The target was alpha-ribazole phosphatase from Aquificota, or possibly one domain of it.

Target sequence: MPKIILVRHGKTIWNAEGRYQGKMDIPLNEEGKEQARRVGEALKDFPVKAVYSSPLSRCLDTAREIAKHHGLEVRVKEGFKEIDHGEWEGMLASEVEEKYPELLKLWREKPAEVKMPGEGGESLKDVYDRAVKAFEEVVKEHGEDDLIVIVGHDATNKVLMCYLLGVDLNKFWAFKQANCGITVVEYEPSTKRVIVHVANATGHLGKEIDFEVQKAL

Starting minibinder sequence: QRYESSDERFLRSARKLWRRGDPEPAIRFLLDLMDFARRDGDPEALARVDAVLEAFLASPEGREAFERVR

The two are predicted to dock like this:
Amino acid sequence: MPKIILVRHGKTIWNAEGRYQGKMDIPLNEEGKEQARRVGEALKDFPVKAVYSSPLSRCLDTAREIAKHHGLEVRVKEGFKEIDHGEWEGMLASEVEEKYPELLKLWREKPAEVKMPGEGGESLKDVYDRAVKAFEEVVKEHGEDDLIVIVGHDATNKVLMCYLLGVDLNKFWAFKQANCGITVVEYEPSTKRVIVHVANATGHLGKEIDFEVQKAL
Amino acid sequence: QRYESSDERFLRSARKLWRRGDPEPAIRFLLDLMDFARRDGDPEALARVDAVLEAFLASPEGREAFERVR
Repeated sequence: MPKIILVRHGKTIWNAEGRYQGKMDIPLNEEGKEQARRVGEALKDFPVKAVYSSPLSRCLDTAREIAKHHGLEVRVKEGFKEIDHGEWEGMLASEVEEKYPELLKLWREKPAEVKMPGEGGESLKDVYDRAVKAFEEVVKEHGEDDLIVIVGHDATNKVLMCYLLGVDLNKFWAFKQANCGITVVEYEPSTKRVIVHVANATGHLGKEIDFEVQKAL
Repeated sequence: QRYESSDERFLRSARKLWRRGDPEPAIRFLLDLMDFARRDGDPEALARVDAVLEAFLASPEGREAFERVR
């Protein structure tokens, strides 16, 4: 069974402000760049065979910090883009609550029932369909005992966890994804058998355990 | 695997905010991108970001938003 390391991109300037990002391309802030360097260091001595990333700069920059220790080029997968938050993109969490109070409540309580408002806005089902397809394509390129890295986003990584564990998309909020947190799964494509070795590890970041709820997601 | 430059992708995001009618967030983001380009020592990126900022400031809504963000 190949092993997959799922990493969420480093902190961005909009993460720090509490703004919804979605498919908008927003750079890492200085803390996020340091987080990317630290996750690269944490993985440098493992036999990483390939590094895949969302095409968005925050993921690419994080993925490059990992790939450079292994002499690898980052492989881009469009299917790993973040959920398109539609009209929420660029809004503060407080602005979304003011303008979309009922939709935000539904997003928190039954997220699988929400389609993001506006042109291009996605549902978790839309993310699931494209992210799972991209994930299966990646896994098929690797043999037994291969160790690969996928750098993705909060919603996309949570959706992949729901897929891997056979969990209803309405349980999506059960999975916390820290910026540059490490999740390690072992996956057998033929049987769909999964082992989660590590979930959202943050020790390499030098931070205390963070009990706070994720914002602007 | 062909990548756009980072500032080209960021500028597309700023223009999306502007077209949606969000001048203050668009201006704030452009000012952040200018700081980012200065820290990286990338004068061509800085010039491209500045040109977009100047285009937005050509309108009254852009000038009003800039004064609020400053």

All structures and outcomes below were predicted by computation, and none was measured in an experiment.

## Mutant 1

The first mutant changed R to K at position 9 and R to Y at position 20, both in the binder's first helix. R9 had formed a salt bridge with target D25, and R20 had hydrogen-bonded to the backbone of target E87 and E89. The pair scored below the starting design, which remained the baseline. K9 lay against D25 without the salt bridge, and Y20 found no steady partner, so either polar loss could have been responsible.

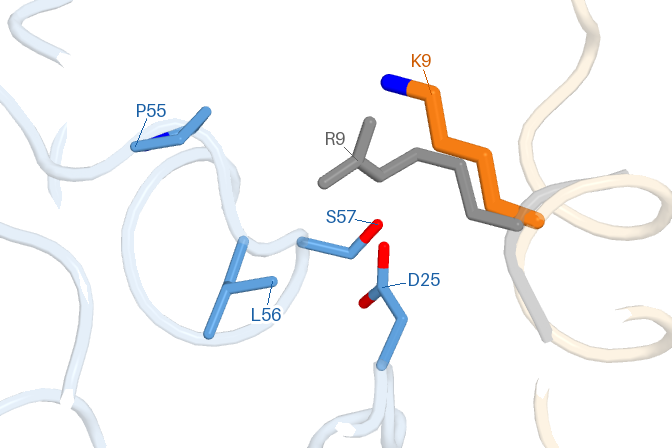
R to K at position 9 is shown near target D25 and S57, with the old side chain gray, the new one orange and target residues blue. In every panel, a dashed line is a polar contact in that particular model; some don't hold up in repeat predictions, and the text doesn't count them.

## Mutant 2

F to R at position 10 replaced a ring that rested against target D25, I26, P27 and S57. This was predicted to impair binding. R10 gained a salt bridge to D25 and a hydrogen bond to S57 but lost I26, and packing shifted elsewhere. The polar bonds apparently did not compensate for the ring.

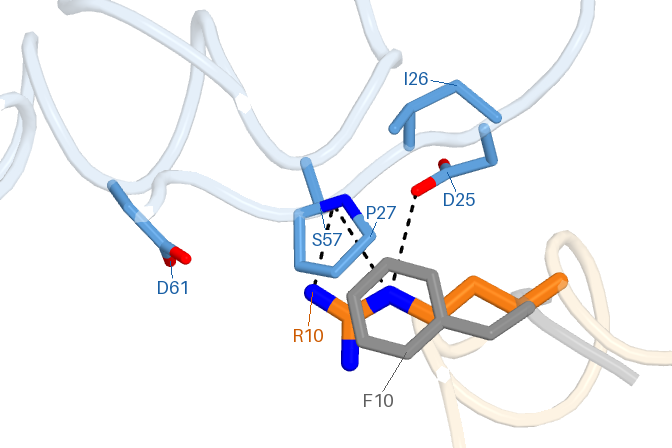
F to R at position 10 is shown with target D25, I26, P27 and S57.

## Mutant 3

Binder S13 touched target M24 and hydrogen-bonded to the backbone of target D25. Changing S to T at position 13 was expected to enhance affinity, and this mutant became the baseline. T13 kept the same contacts, which left the gain unexplained, although its extra methyl group may have tightened the fit.

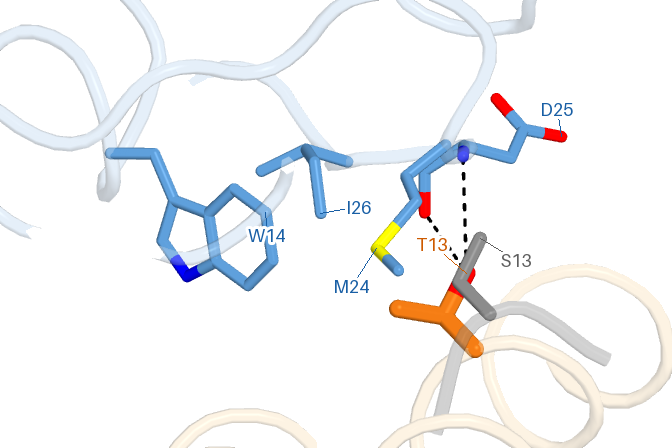
S to T at position 13 is shown beside target M24 and D25.

## Mutant 4

R to T at position 20 was paired with F to E at position 29, in the second helix. R20 had bonded to the backbone of target E89, while F29 covered target I13, I26 and P27. The mutant scored far below the baseline. It could not be placed confidently on the target. A carboxylate would suit that nonpolar patch poorly, but the loss of R20 may also have contributed.

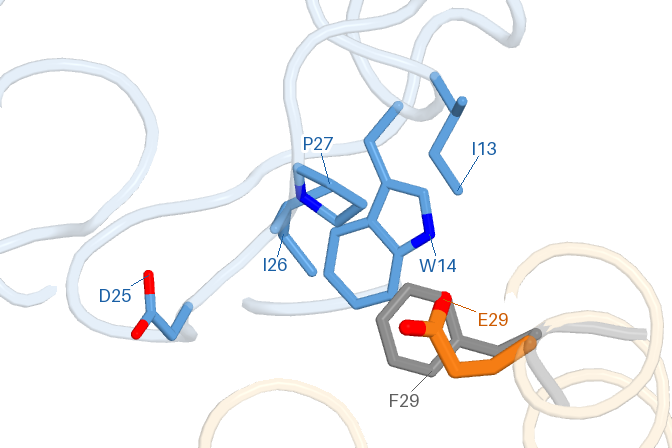
F to E at position 29 is overlaid on the earlier pose, near target I13, I26 and P27.

## Mutant 5

A single replacement, R to A at position 20, removed the side chain that reached the backbone of target E89. It was expected to reduce affinity sharply. A20 made no lasting contact, suggesting that this site needed the length and hydrogen-bond donors of arginine.

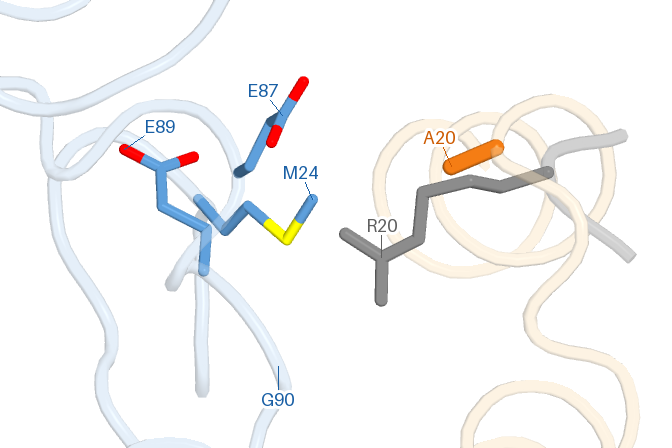
R to A at position 20 is shown with target E87, E89 and G90.

## Mutant 6

This mutant combined R to K at position 9 with T to I at position 13. In the baseline, R9 formed a salt bridge with target D25 and hydrogen bonds with target S57 and the P55 backbone; T13 met target M24 and the D25 backbone. The combination was computed to be highly unfavorable. No reliable pose emerged. Isoleucine lacks threonine's hydroxyl and lysine has fewer donor groups than arginine, so both replacements may have disrupted hydrogen bonding.

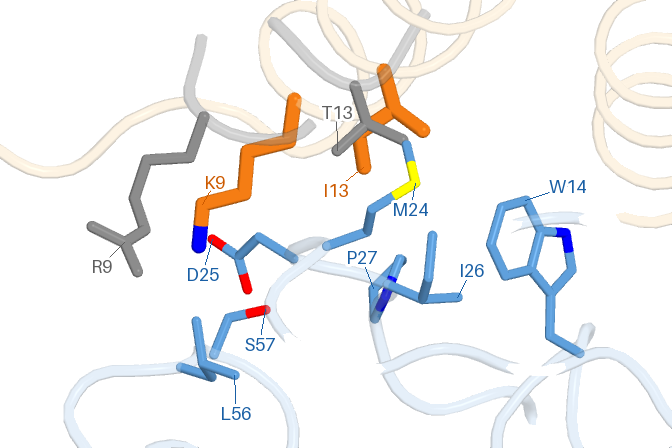
T to I at position 13 and R to K at position 9 are shown near target M24, D25 and S57.

## Mutant 7

R to S at position 9 came with D to K at position 22, in a binder loop. R9 had engaged target D25, P55 and S57, whereas D22 had no steady partner. The pair was predicted to improve binding greatly and was carried forward with T13.

S9 hydrogen-bonded to target D25, and K22 to the backbone of target E87 and E89. Binder R20 traded its backbone bond to E89 for a salt bridge and added bonds to the backbone of target G86 and E119. Placing a positive charge in place of a negative one beside this acidic loop plausibly helped, but neither replacement was tested alone.

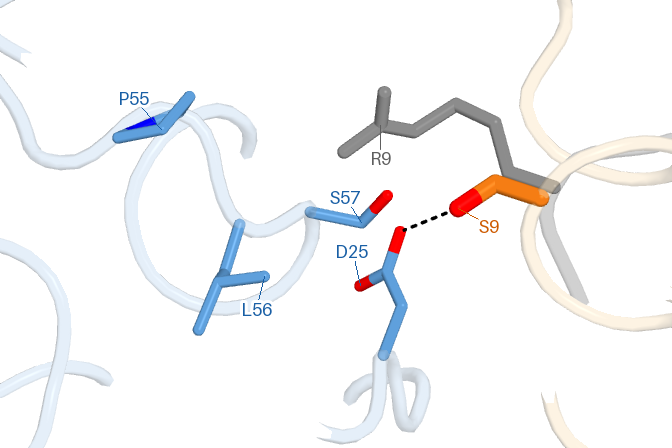
R to S at position 9 is shown with target D25, P55 and S57.

## Mutant 8

L to M at position 17 altered a side chain nestled against target W14 and M24. The replacement was expected to hurt and was not kept. M17 retained both partners, so the contacts offered no explanation; branched, less flexible leucine may simply have fitted better.

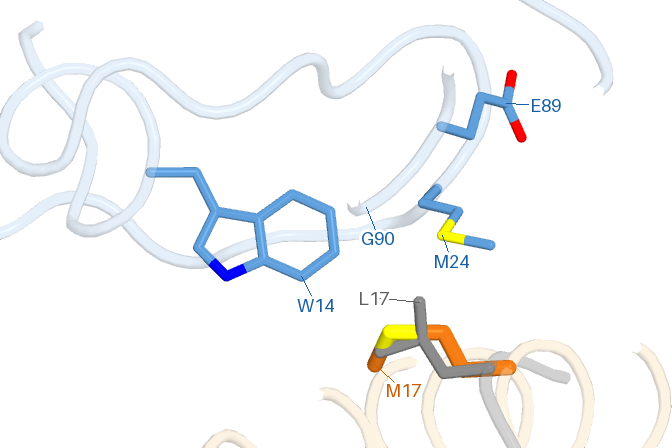
L to M at position 17 is shown beside target W14 and M24.

## Mutant 9

The replacements were F to Y at position 10 and R to Y at position 28. F10 had lain against target D25, I26, P27 and S57, and R28 near the similarly charged target R19. Together they were predicted to impair binding severely. Y10 hydrogen-bonded to S57 but lost I26, as arginine had at that position, and Y28 only grazed R19. Poorer packing at position 10 may have outweighed any relief of repulsion, though the effects were not separated.

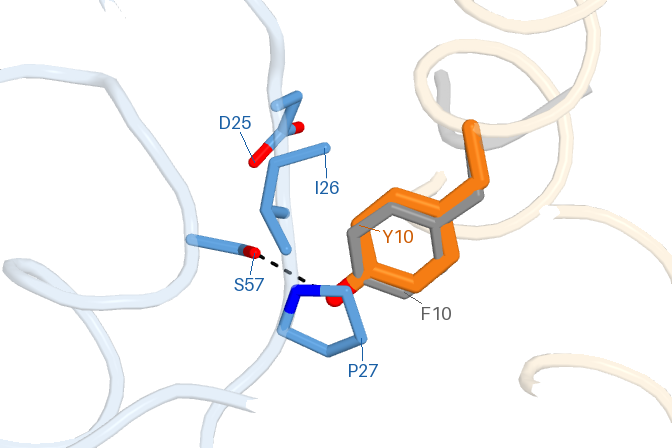
F to Y at position 10 is shown with target D25, I26, P27 and S57.

## Mutant 10

L to M at position 17 was combined with R to Q at position 20. L17 had contacted target W14 and M24, and R20 had bonded to target G86, E89 and E119. A large reduction in affinity was expected. M17 kept its partners, but Q20 merely brushed target M24, and binder D40 came close to the like charge of target E30. Because M17 alone had cost less, losing arginine's polar network probably deepened the penalty.

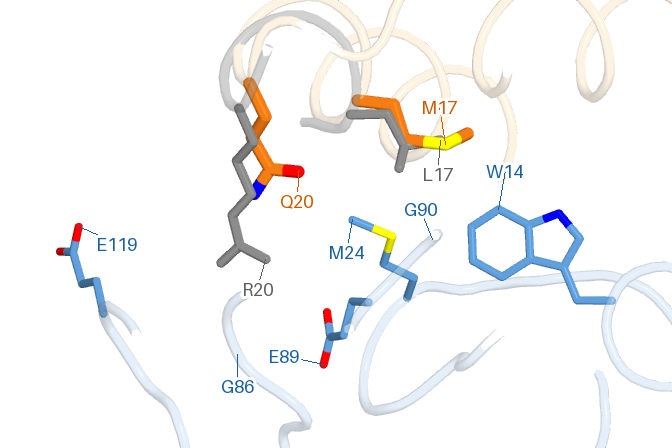
L to M at position 17 and R to Q at position 20 are shown near target W14, M24, E89 and E119.

## Mutant 11

This mutant carried S to V at position 6 and L to G at position 17. S6 had lightly touched target S57, while L17 sat against target W14 and M24. It scored far below the baseline. The binder adopted a different pose, with V6 making no steady contact and G17 scarcely reaching M24. Glycine removes packing and tends to destabilize helices, a likely cause, although V6 could have played a part.

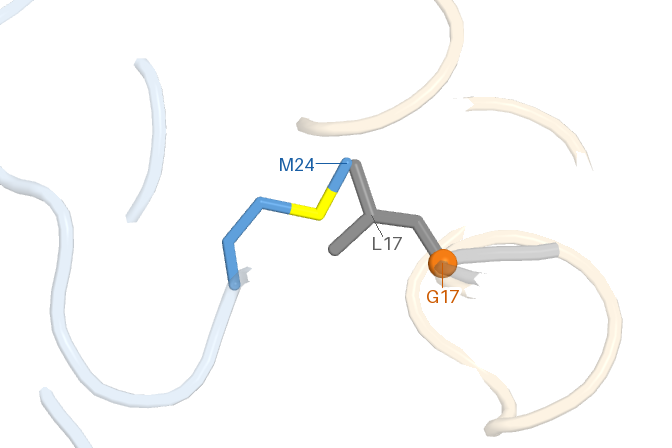
L to G at position 17 is shown near target M24, with the old binder overlaid on the new pose.

## Mutant 12

F to V at position 10 put a smaller nonpolar residue at the site facing target D25, I26, P27 and S57. This was computed to be strongly unfavorable. The binder's placement became uncertain. Hydrophobicity alone seemed insufficient, perhaps because valine could not span the surface covered by the ring.

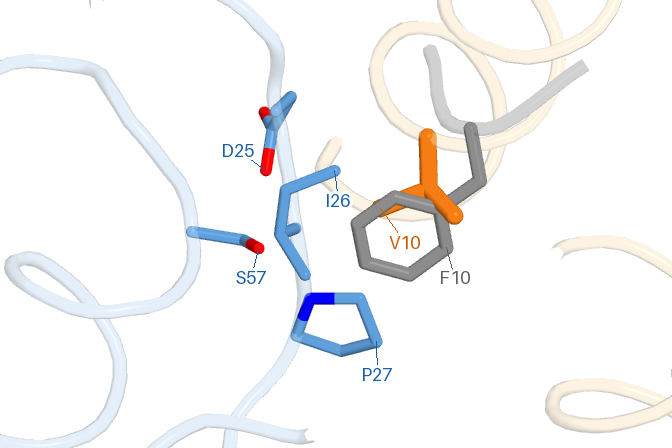
F to V at position 10 is shown with target D25, I26, P27 and S57.

## Mutant 13

Two replacements fell in the second helix: F to M at position 36 and R to K at position 39. F36 had contacted target I13 and P27, and R39 had only just reached target E30. The pair was expected to help, and both entered the baseline. M36 touched only P27, while K39 formed a salt bridge with E30. The new charge pair or methionine's adaptable shape might have accounted for the gain.

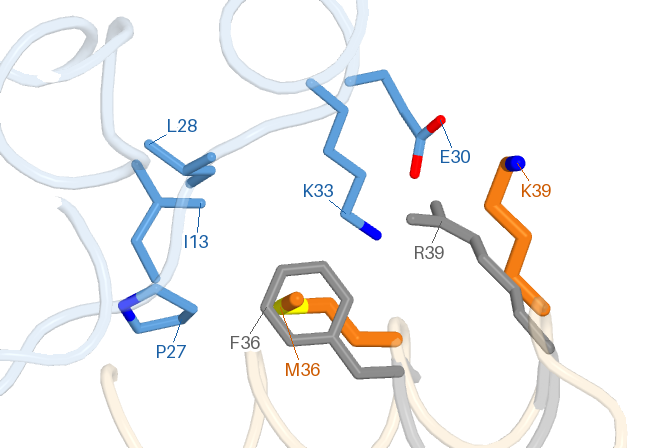
F to M at position 36 and R to K at position 39 are shown near target I13, P27 and E30.

## Mutant 14

P to V at position 25 accompanied D to E at position 32. Binder P25 had skimmed target R19 and G90, and D32 lay against target I13, near the like charge of target E17. Predicted binding was essentially unchanged, and the baseline stood. V25 packed against target W14 and R19, E32 preserved both the I13 contact and the charge conflict, and binder R20 lost its bond to target E119. Small gains and losses may have cancelled.

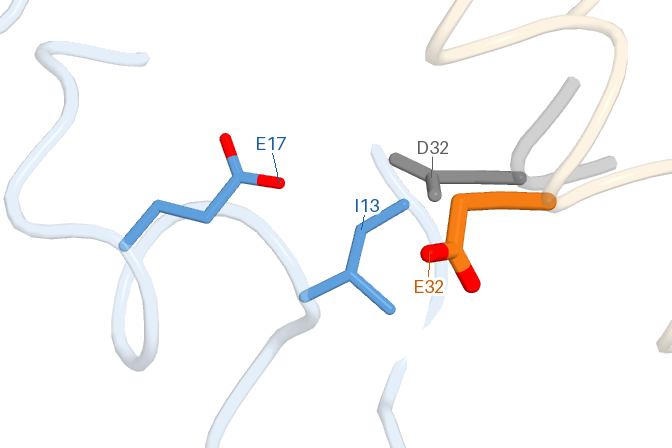
D to E at position 32 is shown beside target I13 and E17.

## Mutant 15

S to Q at position 9 was paired with L to A at position 33. S9 had hydrogen-bonded to target D25, and L33 had made marginal contact with target P27. The mutant was expected to hurt considerably. It yielded no dependable pose, leaving the cause unclear. Glutamine may have fitted poorly, or L33 may have supported the binder's own fold.

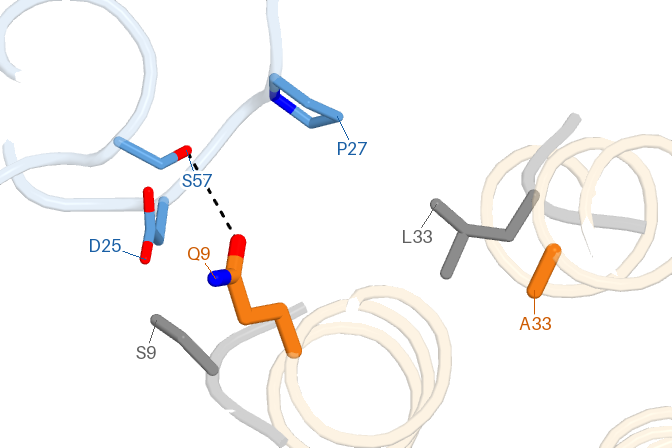
S to Q at position 9 and L to A at position 33 are shown with target D25, P27 and S57.

## Mutant 16

K to A at position 39 removed the side chain paired with target E30. The mutant scored about level with the baseline, and K39 was retained. A39 had no steady contact, so the salt bridge apparently contributed little. This hinted that the gain in mutant 13 owed more to M36 or to the removal of R39.

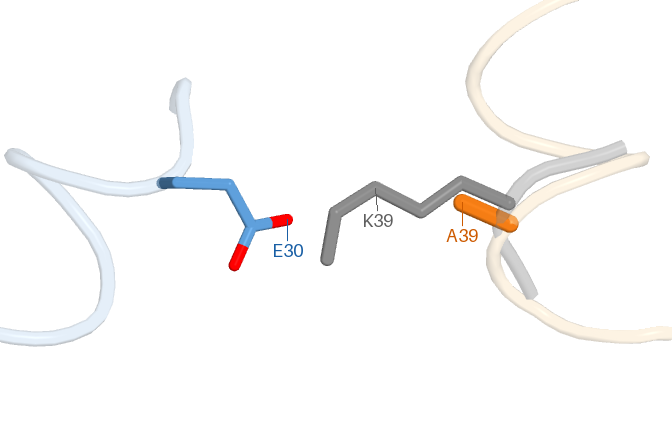
K to A at position 39 is shown beside target E30.

## Mutant 17

S to R at position 9 was combined with R to E at position 12. S9 had bonded to target D25, while R12 had no regular partner. The pair was computed to be roughly neutral and was not adopted. R9 formed a salt bridge with D25 and a hydrogen bond with target S57, and E12 stayed unengaged. Binder R20 lost its bonds to target G86 and E119, and binder K39 its salt bridge, possibly offsetting those gains.

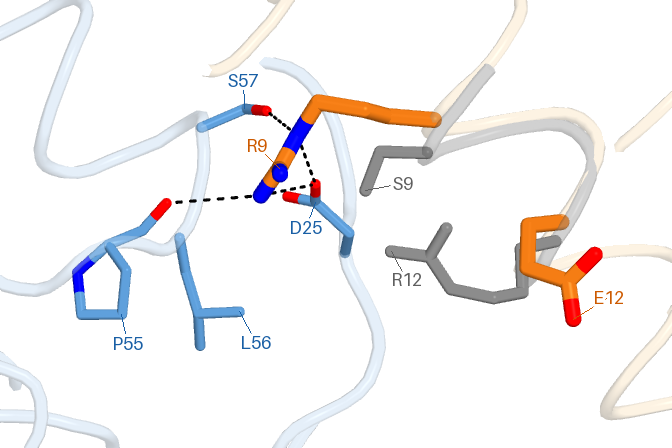
S to R at position 9 and R to E at position 12 are shown near target D25 and S57.

## Final design and target preferences

Mutant 13 was the best design overall and scored far above the start, with a confidently predicted interface. It carried R to S at position 9, S to T at position 13, D to K at position 22, F to M at position 36 and R to K at position 39.

Final sequence: QRYESSDESFLRTARKLWRRGKPEPAIRFLLDLMDMARKDGDPEALARVDAVLEAFLASPEGREAFERVR

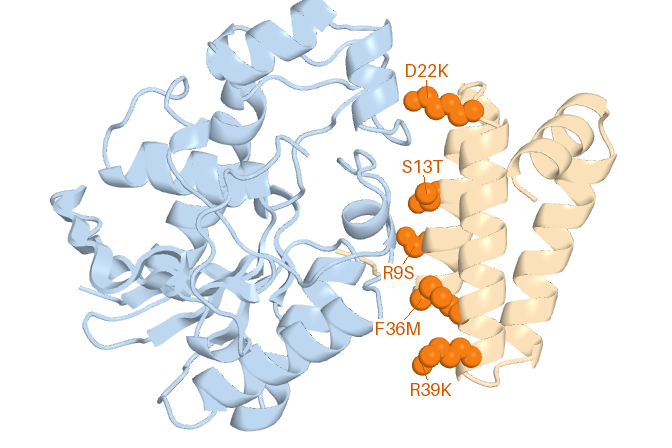
The final complex is shown with the target pale blue, the binder pale orange and side chains that differ from the start as orange spheres.

The predictions favored a closely fitted nonpolar center over the target loop from M24 to P27 and the nearby target I13 and W14. On the binder, this meant phenylalanine at position 10, leucine at 17 and threonine at 13, which combined packing with a hydrogen bond to the target backbone. Binder F29 and M36 extended this patch, although neither position was varied alone.

Beside that center, the predictions favored long, positively charged hydrogen-bond donors facing target E87 and E89: arginine at binder position 20 and probably lysine at 22. Serine and arginine both appeared workable at position 9, opposite target D25, while the salt bridge from position 39 was dispensable.

The clearest changes to avoid were arginine or valine at position 10, methionine at 17 and alanine at 20. Lysine or glutamine at 9, tyrosine at 10, isoleucine at 13, glycine at 17, the other uncharged residues tried at 20, glutamate at 29 and alanine at 33 were also suspect, but appeared only in double mutants predicted to impair binding.